# A nanobody against a Cytophagales thioredoxin domain

The surface this nanobody covers, on a thioredoxin domain-containing protein from Cytophagales, has three main parts: a loop with an exposed phenylalanine, a strand that ends near an arginine, and a helix rich in charged side chains. All structures and binding outcomes here are predicted, and none has been measured.

Target sequence: MQNRVLYFTSPGCSVCKVLKPKVKSLVEARYPNLEWREINIAEEREIAAQYSVFTVPVLIIELEGKEYVRLIRAFSLDEVQEKTDRIYSLLFEN

Starting nanobody: QVQLQESGGGLVQAGESLRLSCAASGGTFRILDMGWFRQAPGKEREFVASIDVDDGRTYAMDFVKGRFTISRDNSKNTLYLQMNSLKPEDTAVYYCAAIARDLNSRYGSGKEYWGQGTQVTVSS

Computed backbone of the complex, before any changes:
């Protein structure tokens, strides 16, 4: 079971391109136990369908194979940090 | 709460056209995306097409390109799917979906909303 941040994107998503480096840097610096995975919904249609993702950007956080956070379209770094801190501390910081 | 109401489904012959509508209403919300999905008997729901409300950018699956056109009337919060050259394989329940942000929330993230579906049946 994996602990992951899934970032859903597509080639035509300008917001995704601007947001990706910021969110990835935040995740790598603050949440080292979470694996970053980028999913291009135009190429990985089965995975997008599995997660019910039909728009971008979407950020999903899985802990031990279960979804705990889902942020869709117009989310900020503050929202990512606030919601991820809460669930990350429960698993990794006691 | 955002409520979505589909209409325009029905029984048609192969080669004919239908136009589906989806009206969005309710609450204090901002719609970010709207889209169409379909589910044929015994199959999983599949994405058909969507539109970004702010910039008008659309996405559509290859199996409908050239035949189906998604569009939106911004003044009425109404989504359309023009379906031309219909085939028996297009028979399904068609669902409207929206991503909408609650204007009373301090969070920017959207939530998913779904309509009840409208039946499209294409006879050969």
């Amino acid at each position: 079971m994996q602990n992951r941040v899934l970032y859903f994107t597509s080639p035509g998503c300008s917001v995704c391109k601007v947001l990706k480096p910021k969110v990835k840097s935040l995740v790598e610096a603050r949440y080292p136990n979470l694996e970053w995975r980028e999913i291009n919904i135009a190429e990985e249609r089965e995975i997008a369908a599995q997660y019910s993702v039909f728009t971008v950007p979407v950020l999903i956080i899985e802990l031990e194979g279960k979804e705990y956070v889902r942020l869709i379209r117009a989310f900020s770094l503050d929202e990512v940090q606030e919601k991820t801190d809460r669930i990350y501390s429960l698993l990794f910081e006691n | 709460q955002v409520q979505l109401q589909e209409s325009g489904g029905g029984l048609v012959q192969a080669g004919e056209s239908l136009r589906l509508s989806c009206a969005a209403s309710g609450g204090t919300f901002r719609i970010l995306d709207m889209g169409w999905f379909r589910q044929a008997p015994g199959k999983e729901r599949e994405f058909v097409a969507s539109i970004d409300v702010d910039d008008g950018r659309t996405y559509a699956m290859d199996f409908v390109k050239g035949r189906f056109t998604i569009s939106r009337d911004n003044s009425k919060n109404t989504l359309y799917l023009q379906m031309n050259s219909l085939k028996p394989e297009d028979t399904a329940v068609y669902y409207c979906a929206a991503i909408a942000r609650d204007l009373n929330s301090r969070y920017g993230s959207g939530k998913e909303y779904w309509g009840q579906g409208t039946q499209v049946t294409v006879s050969s």

Residues are numbered sequentially along each chain, without an antibody numbering scheme. At the start, the binder's framework meets target Phe54, its CDR1 and CDR2 loops approach target Arg73, and CDR3 runs along the strand at Leu71 and Ile72 and the helix at Glu79 to Lys83. Each step makes one mutation in the best design so far and is compared with that design.

## 1. Glycine in place of Ser109

Ser109, in CDR3, rests against target Leu71 and hydrogen bonds to the backbone of Ile72, while its own backbone bonds to Glu79. With glycine here, the design ranks far worse.

No reliable binding pose emerges. Glycine removes the hydroxyl and loosens the chain, so serine probably helps fix this loop against the strand.

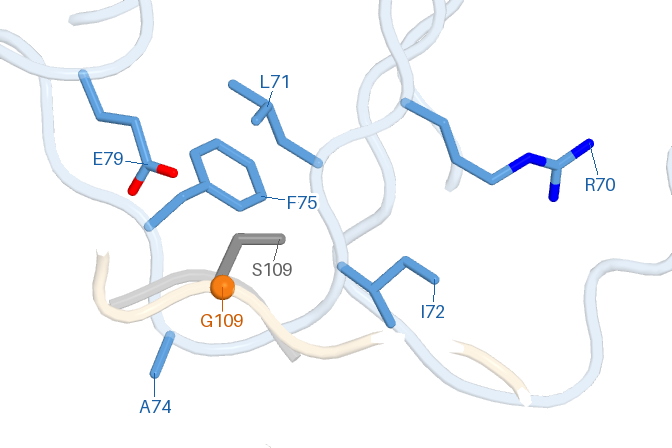
Glycine in place of Ser109 near target Leu71, Ile72 and Glu79, with the old side chain gray, the new residue orange and the target's residues blue. These views use one predicted model apiece and draw its polar contacts as dashes; the text counts only contacts that most of the models share.

## 2. Alanine in place of Tyr107

Tyr107 of CDR3 lies across Glu79, Glu82 and Lys83 on the target helix and hydrogen bonds to Glu82. Predicted binding is weaker with alanine.

The methyl group only grazes Glu79, and the binder's neighboring Arg106 loses its salt bridge to Glu82. The ring seems both to cover the helix and to steady its neighbor.

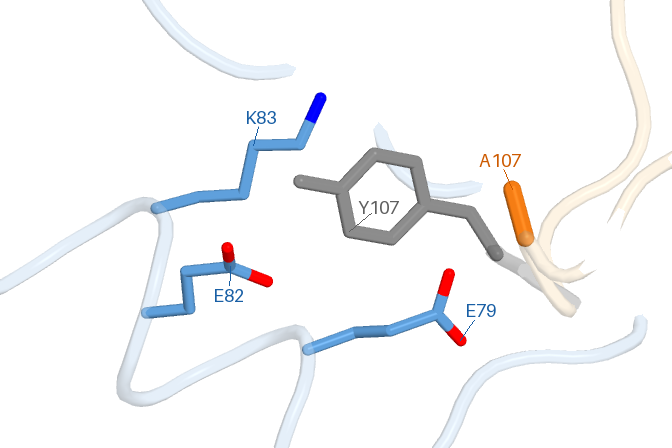
Alanine in place of Tyr107, with target Glu79, Glu82 and Lys83.

## 3. Leucine in place of Ser109

Leucine puts a branched hydrocarbon where serine touches target Leu71 and bonds to Ile72 and Glu79. The variant is predicted to bind far worse.

It has no dependable placement on the target. Although Leu71 is a hydrophobic neighbor, leucine is likely too bulky here, and it cannot replace the hydroxyl's hydrogen bond.

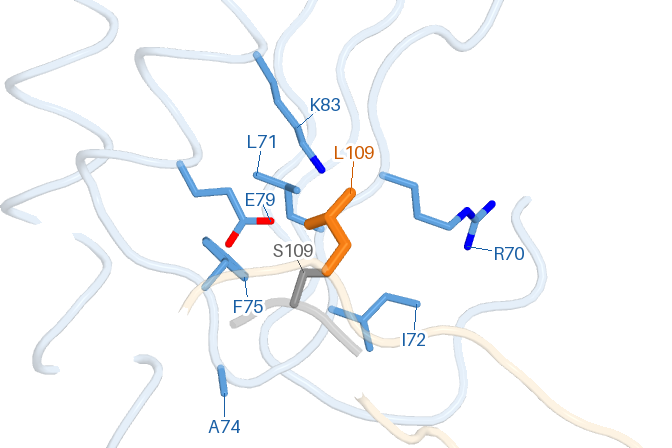
Leucine in place of Ser109, laid onto the earlier design's pose beside target Leu71, Ile72 and Glu79.

## 4. Lysine in place of Gly108

Gly108 of CDR3 contributes a backbone hydrogen bond to target Glu79. Lysine leaves the ranking about the same, and glycine stays.

The backbone bond survives, but the new amine finds no salt bridge despite the acidic helix nearby. This position apparently works through its main chain and has room for a side chain.

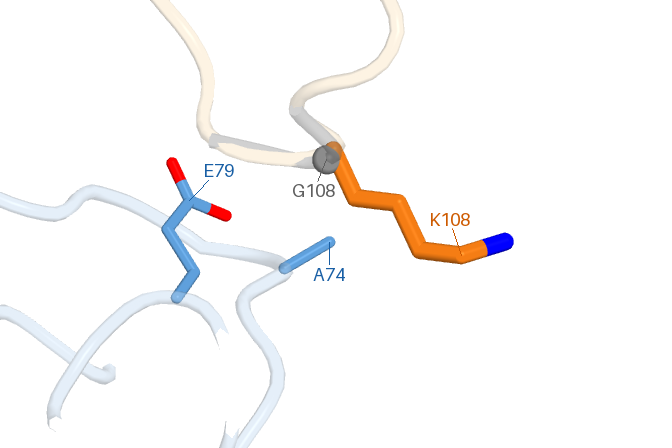
Lysine in place of Gly108, with target Ala74 and Glu79.

## 5. Arginine in place of Tyr107

Arginine brings a positive charge to the spot where tyrosine covers target Glu79, Glu82 and Lys83. This design ranks worse.

Arg107 forms a salt bridge with Glu82, but the binder's Arg106 loses its own, and the ring's broad contact is gone. A new bridge from binder Asp62 to target Arg45 does not make up the difference. Covering the helix seems to matter more than matching its charge.

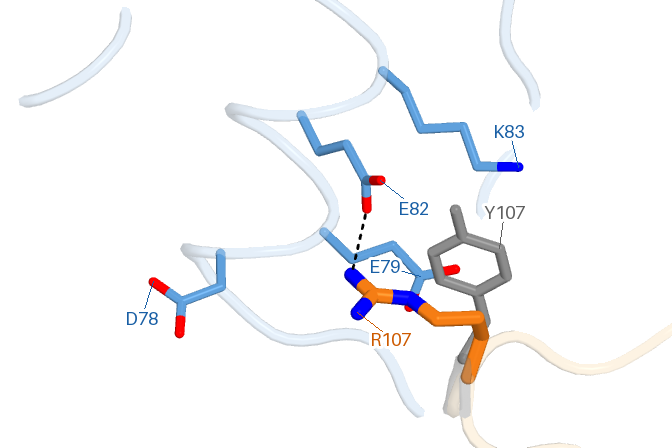
Arginine in place of Tyr107, with target Asp78, Glu79, Glu82 and Lys83.

## 6. Aspartate in place of Ser109

Aspartate offers a short, charged side chain where serine sits by target Leu71 and bonds to Ile72 and Glu79. Predicted binding is far weaker.

The complex cannot be modelled with confidence. A carboxylate cannot donate a hydrogen bond as a hydroxyl does, and it would lie close to Glu79, so polarity alone appears insufficient.

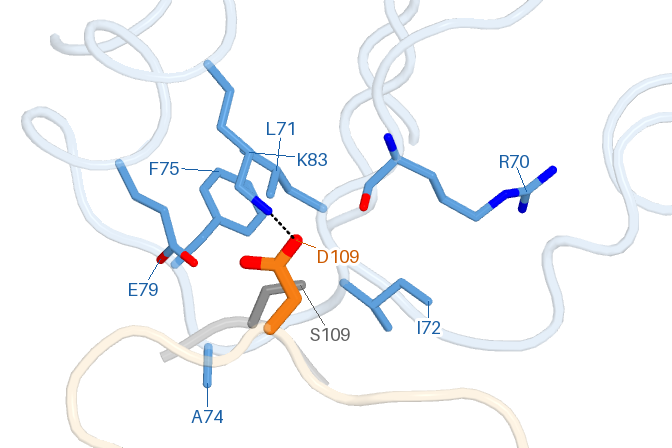
Aspartate in place of Ser109, with target Leu71, Ile72 and Glu79.

## 7. Asparagine in place of Asp52

The binder's Asp52, in CDR2, forms a salt bridge with target Arg73, and asparagine keeps its shape without the charge. The mutant ranks better and becomes the best design so far.

Asn52 only brushes Arg73, so the contacts do not explain the gain. Binder Asp33 already pairs with that arginine, and a second carboxylate nearby may cost more in lost hydration and repulsion than it returns.

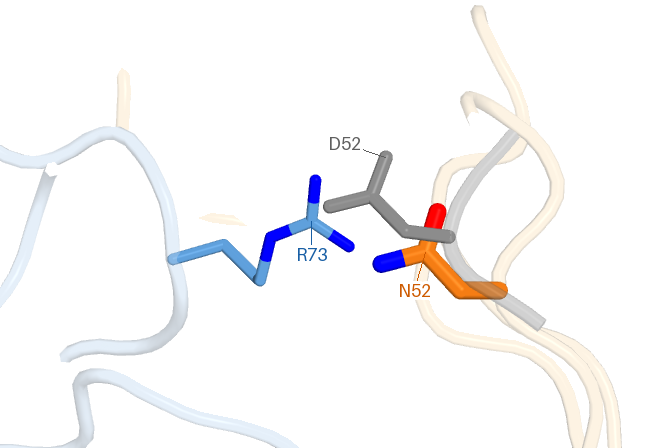
Asparagine in place of Asp52, with target Arg73.

## 8. Tryptophan in place of Tyr107

Tryptophan enlarges the ring that lies on target Glu79, Glu82 and Lys83 and removes the hydroxyl bonded to Glu82. The design is predicted to bind better, so Trp107 is carried forward with Asn52.

The indole spreads over Asp78, Glu79 and Glu82, and binder Asp33 settles against target Arg73. Charged side chains have hydrocarbon stems on which a flat ring can rest. Taken with alanine and arginine, this suggests that aromatic area counts for more than tyrosine's hydrogen bond.

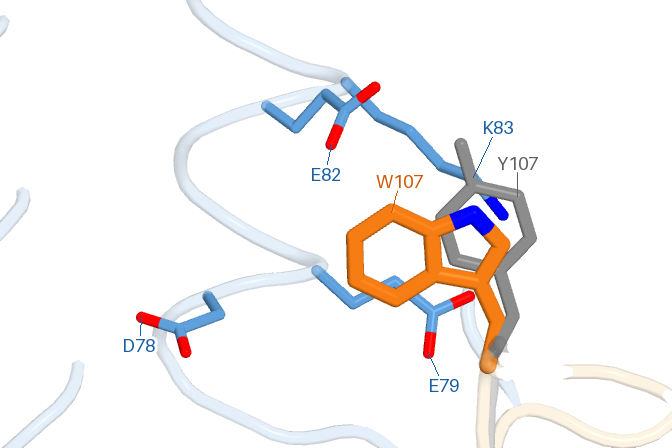
Tryptophan in place of Tyr107, with target Asp78, Glu79, Glu82 and Lys83.

## 9. Alanine in place of Gly110

Gly110 of CDR3 makes a main-chain hydrogen bond with the backbone of target Ile72. Adding a methyl group makes the design rank far worse.

The bond persists, the methyl touches Ile72, and binder Ser109 gains a backbone bond to target Ala74. Elsewhere, though, binder Leu32 loses its hydrogen bond to Arg73, Asp33 its close fit against Arg73, and Ser50 its bond to the backbone of target Phe54. Even this small addition probably shifts how the whole nanobody sits.

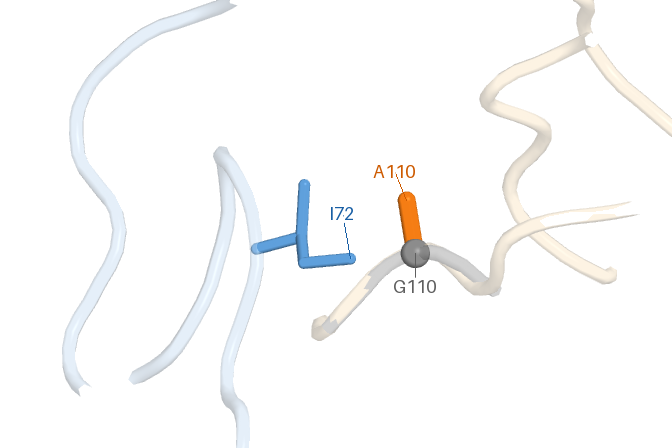
Alanine in place of Gly110, with target Ile72.

## 10. Valine in place of Ile99

Ile99 of CDR3 touches both Phe54 and Ile72 of the target, and valine is one carbon shorter. Predicted binding hardly changes, and isoleucine is retained.

Valine reaches both partners, which likely explains the tolerance. Hydrogen bonds from binder Ser50 to target Phe54 and from binder Ala60 to target Arg45 disappear at little apparent cost.

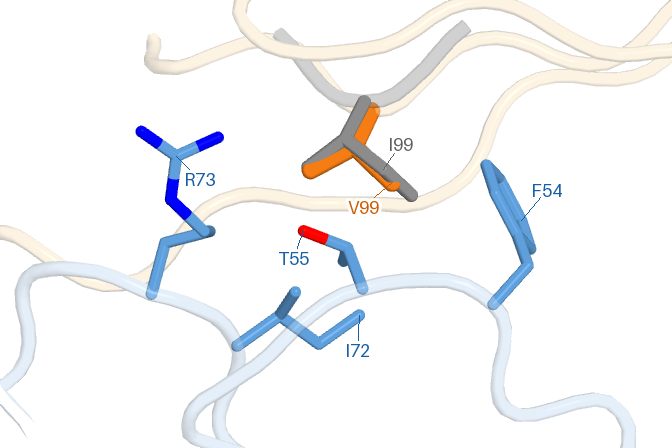
Valine in place of Ile99, with target Phe54 and Ile72.

## 11. Tyrosine in place of Asp33

Asp33, in CDR1, nestles against target Thr55 and Arg73, with a hydrogen bond to the first and a salt bridge to the second. The tyrosine variant is predicted to bind far worse.

No convincing pose is found. The mutation removes the charge and adds a large ring to a closely fitted polar site, and either change could be responsible.

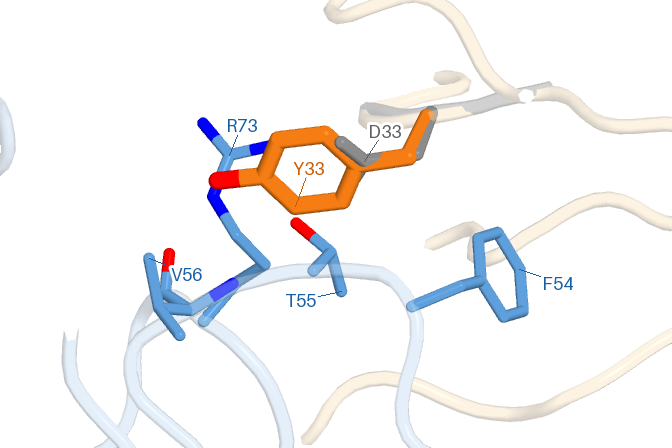
Tyrosine in place of Asp33, laid onto the earlier design's pose beside target Phe54, Thr55 and Arg73.

## 12. Asparagine in place of Arg57

Arg57 of CDR2 reaches out to target Gly12, touching it and hydrogen bonding to its backbone. With asparagine the design ranks much as before, and the mutation is not kept.

The shorter side chain makes no lasting target contact, and binder Ala60 loses its backbone bond to target Arg45. The link to Gly12 therefore looks peripheral.

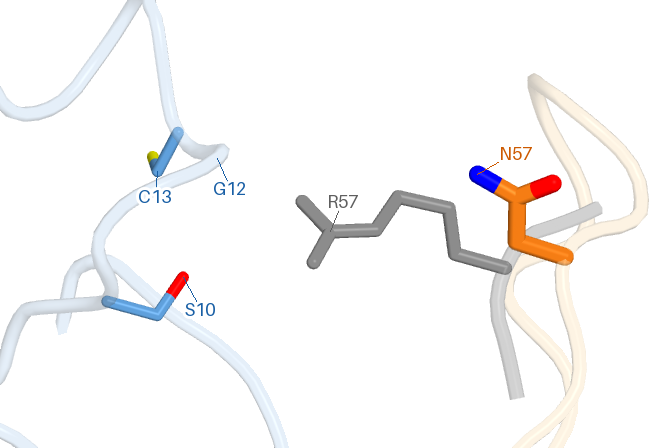
Asparagine in place of Arg57, with target Ser10, Gly12 and Cys13.

## 13. Leucine in place of Glu112

Glu112 of CDR3 forms a salt bridge with target Arg70 and leans on Ile72. With leucine, predicted binding is far stronger, and this becomes the best design so far.

Leu112 only lightly contacts target Ser52, Phe54, Arg70 and Ile72. Binder Asp33 gains contact with Phe54 while easing off Arg73, and binder Phe37 now meets target Ala49. The hydrogen bonds from binder Ser50 and Arg57 are lost.

These modest changes do not fully explain so large a gain. Plausibly, a carboxylate is costly beside hydrophobic Phe54 and Ile72, and leucine lets the surfaces settle together.

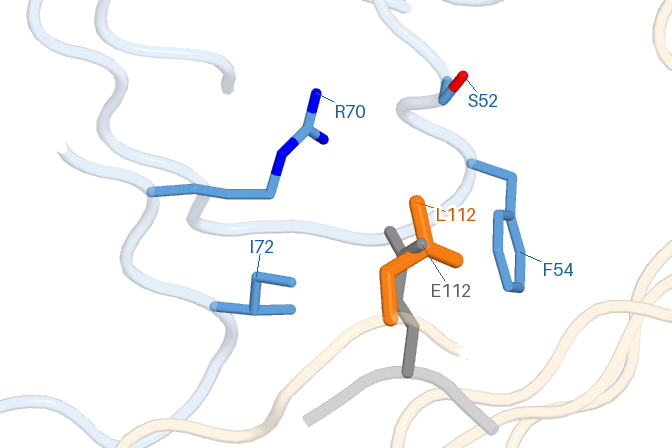
Leucine in place of Glu112, with target Ser52, Phe54, Arg70 and Ile72.

## 14. Methionine in place of Ser109

Methionine brings a long, flexible side chain to the position where serine touches target Leu71 and bonds to Ile72 and Glu79. It ranks far worse.

Met109 lies against Leu71 and Glu79 and makes a backbone bond to Ala74, but both original hydrogen bonds are gone. Binder Trp107 also loses a contact it has by now made with target Lys83. Together with glycine, leucine and aspartate, this points to a need for both small size and a hydroxyl.

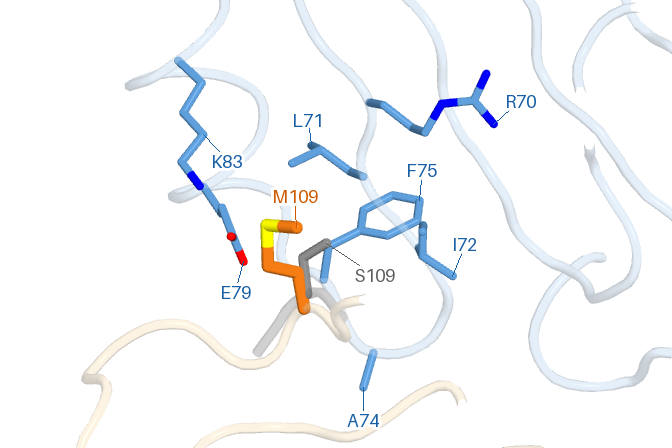
Methionine in place of Ser109, with target Leu71, Ile72, Ala74 and Glu79.

## 15. Asparagine in place of Asp54

The binder's Asp54, in CDR2, makes a salt bridge with target Arg73. Neutralizing it leaves predicted binding essentially unchanged, so aspartate remains.

Asn54 has no consistent contact with the target. The bridge seems dispensable, perhaps because binder Asp33 still supplies a partner for Arg73.

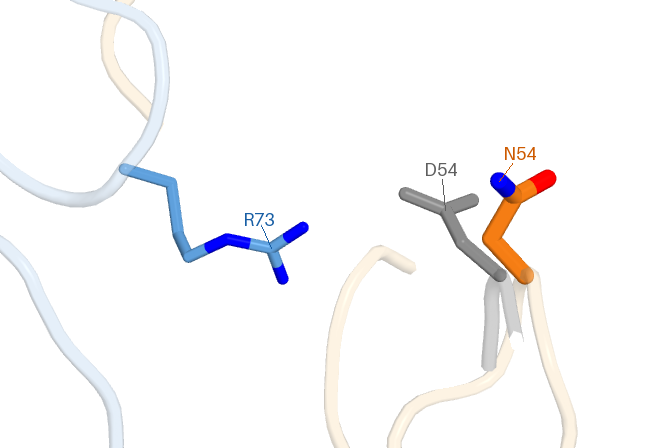
Asparagine in place of the binder's Asp54, with target Arg73.

## 16. Valine in place of Ile99

Ile99 still touches target Phe54 and Ile72, and valine is now tried with Leu112 present. The two designs rank about equally, and isoleucine stays.

Valine holds both contacts, and binder Trp114 picks up one with target Ser52. Either branched hydrophobic residue appears to serve.

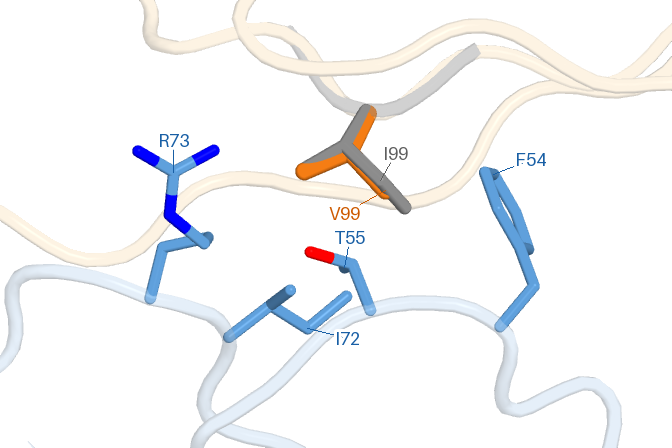
Valine in place of Ile99, with target Phe54, Thr55, Ile72 and Arg73.

## What this target wants

The best design overall comes from step 13 and carries Asn52, Trp107 and Leu112. It ranks far better than the starting nanobody, and its interface is predicted with confidence.

Final nanobody: QVQLQESGGGLVQAGESLRLSCAASGGTFRILDMGWFRQAPGKEREFVASINVDDGRTYAMDFVKGRFTISRDNSKNTLYLQMNSLKPEDTAVYYCAAIARDLNSRWGSGKLYWGQGTQVTVSS

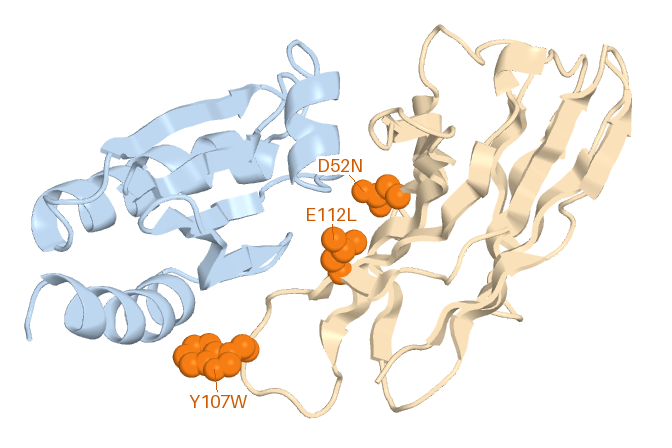
The whole final complex, with the target pale blue, the binder pale orange and the side chains that differ from the start as orange spheres.

The predictions favor a largely hydrophobic setting for target Phe54 and Ile72. Binder Phe37, Phe47 and Ala97 surround Phe54, although they were never varied. Isoleucine or valine at position 99 touches both target residues, and leucine is strongly preferred to glutamate at 112.

Along the target strand, the predictions favor the small Ser109 and Gly110, which hydrogen bond to the backbone of Ile72. On the helix, they favor a broad aromatic ring at binder position 107, with tryptophan the best of those tried. At target Thr55 and Arg73, they favor keeping the binder's Asp33 with a neutral asparagine at 52. Binder positions 54, 57 and 108 each tolerate the substitution tried.

The changes to avoid are replacing Ser109, adding bulk at 110 or 33, and giving up the ring at 107. Salt bridges alone are a poor guide on this surface, since two of the three mutations that improve predicted binding remove one.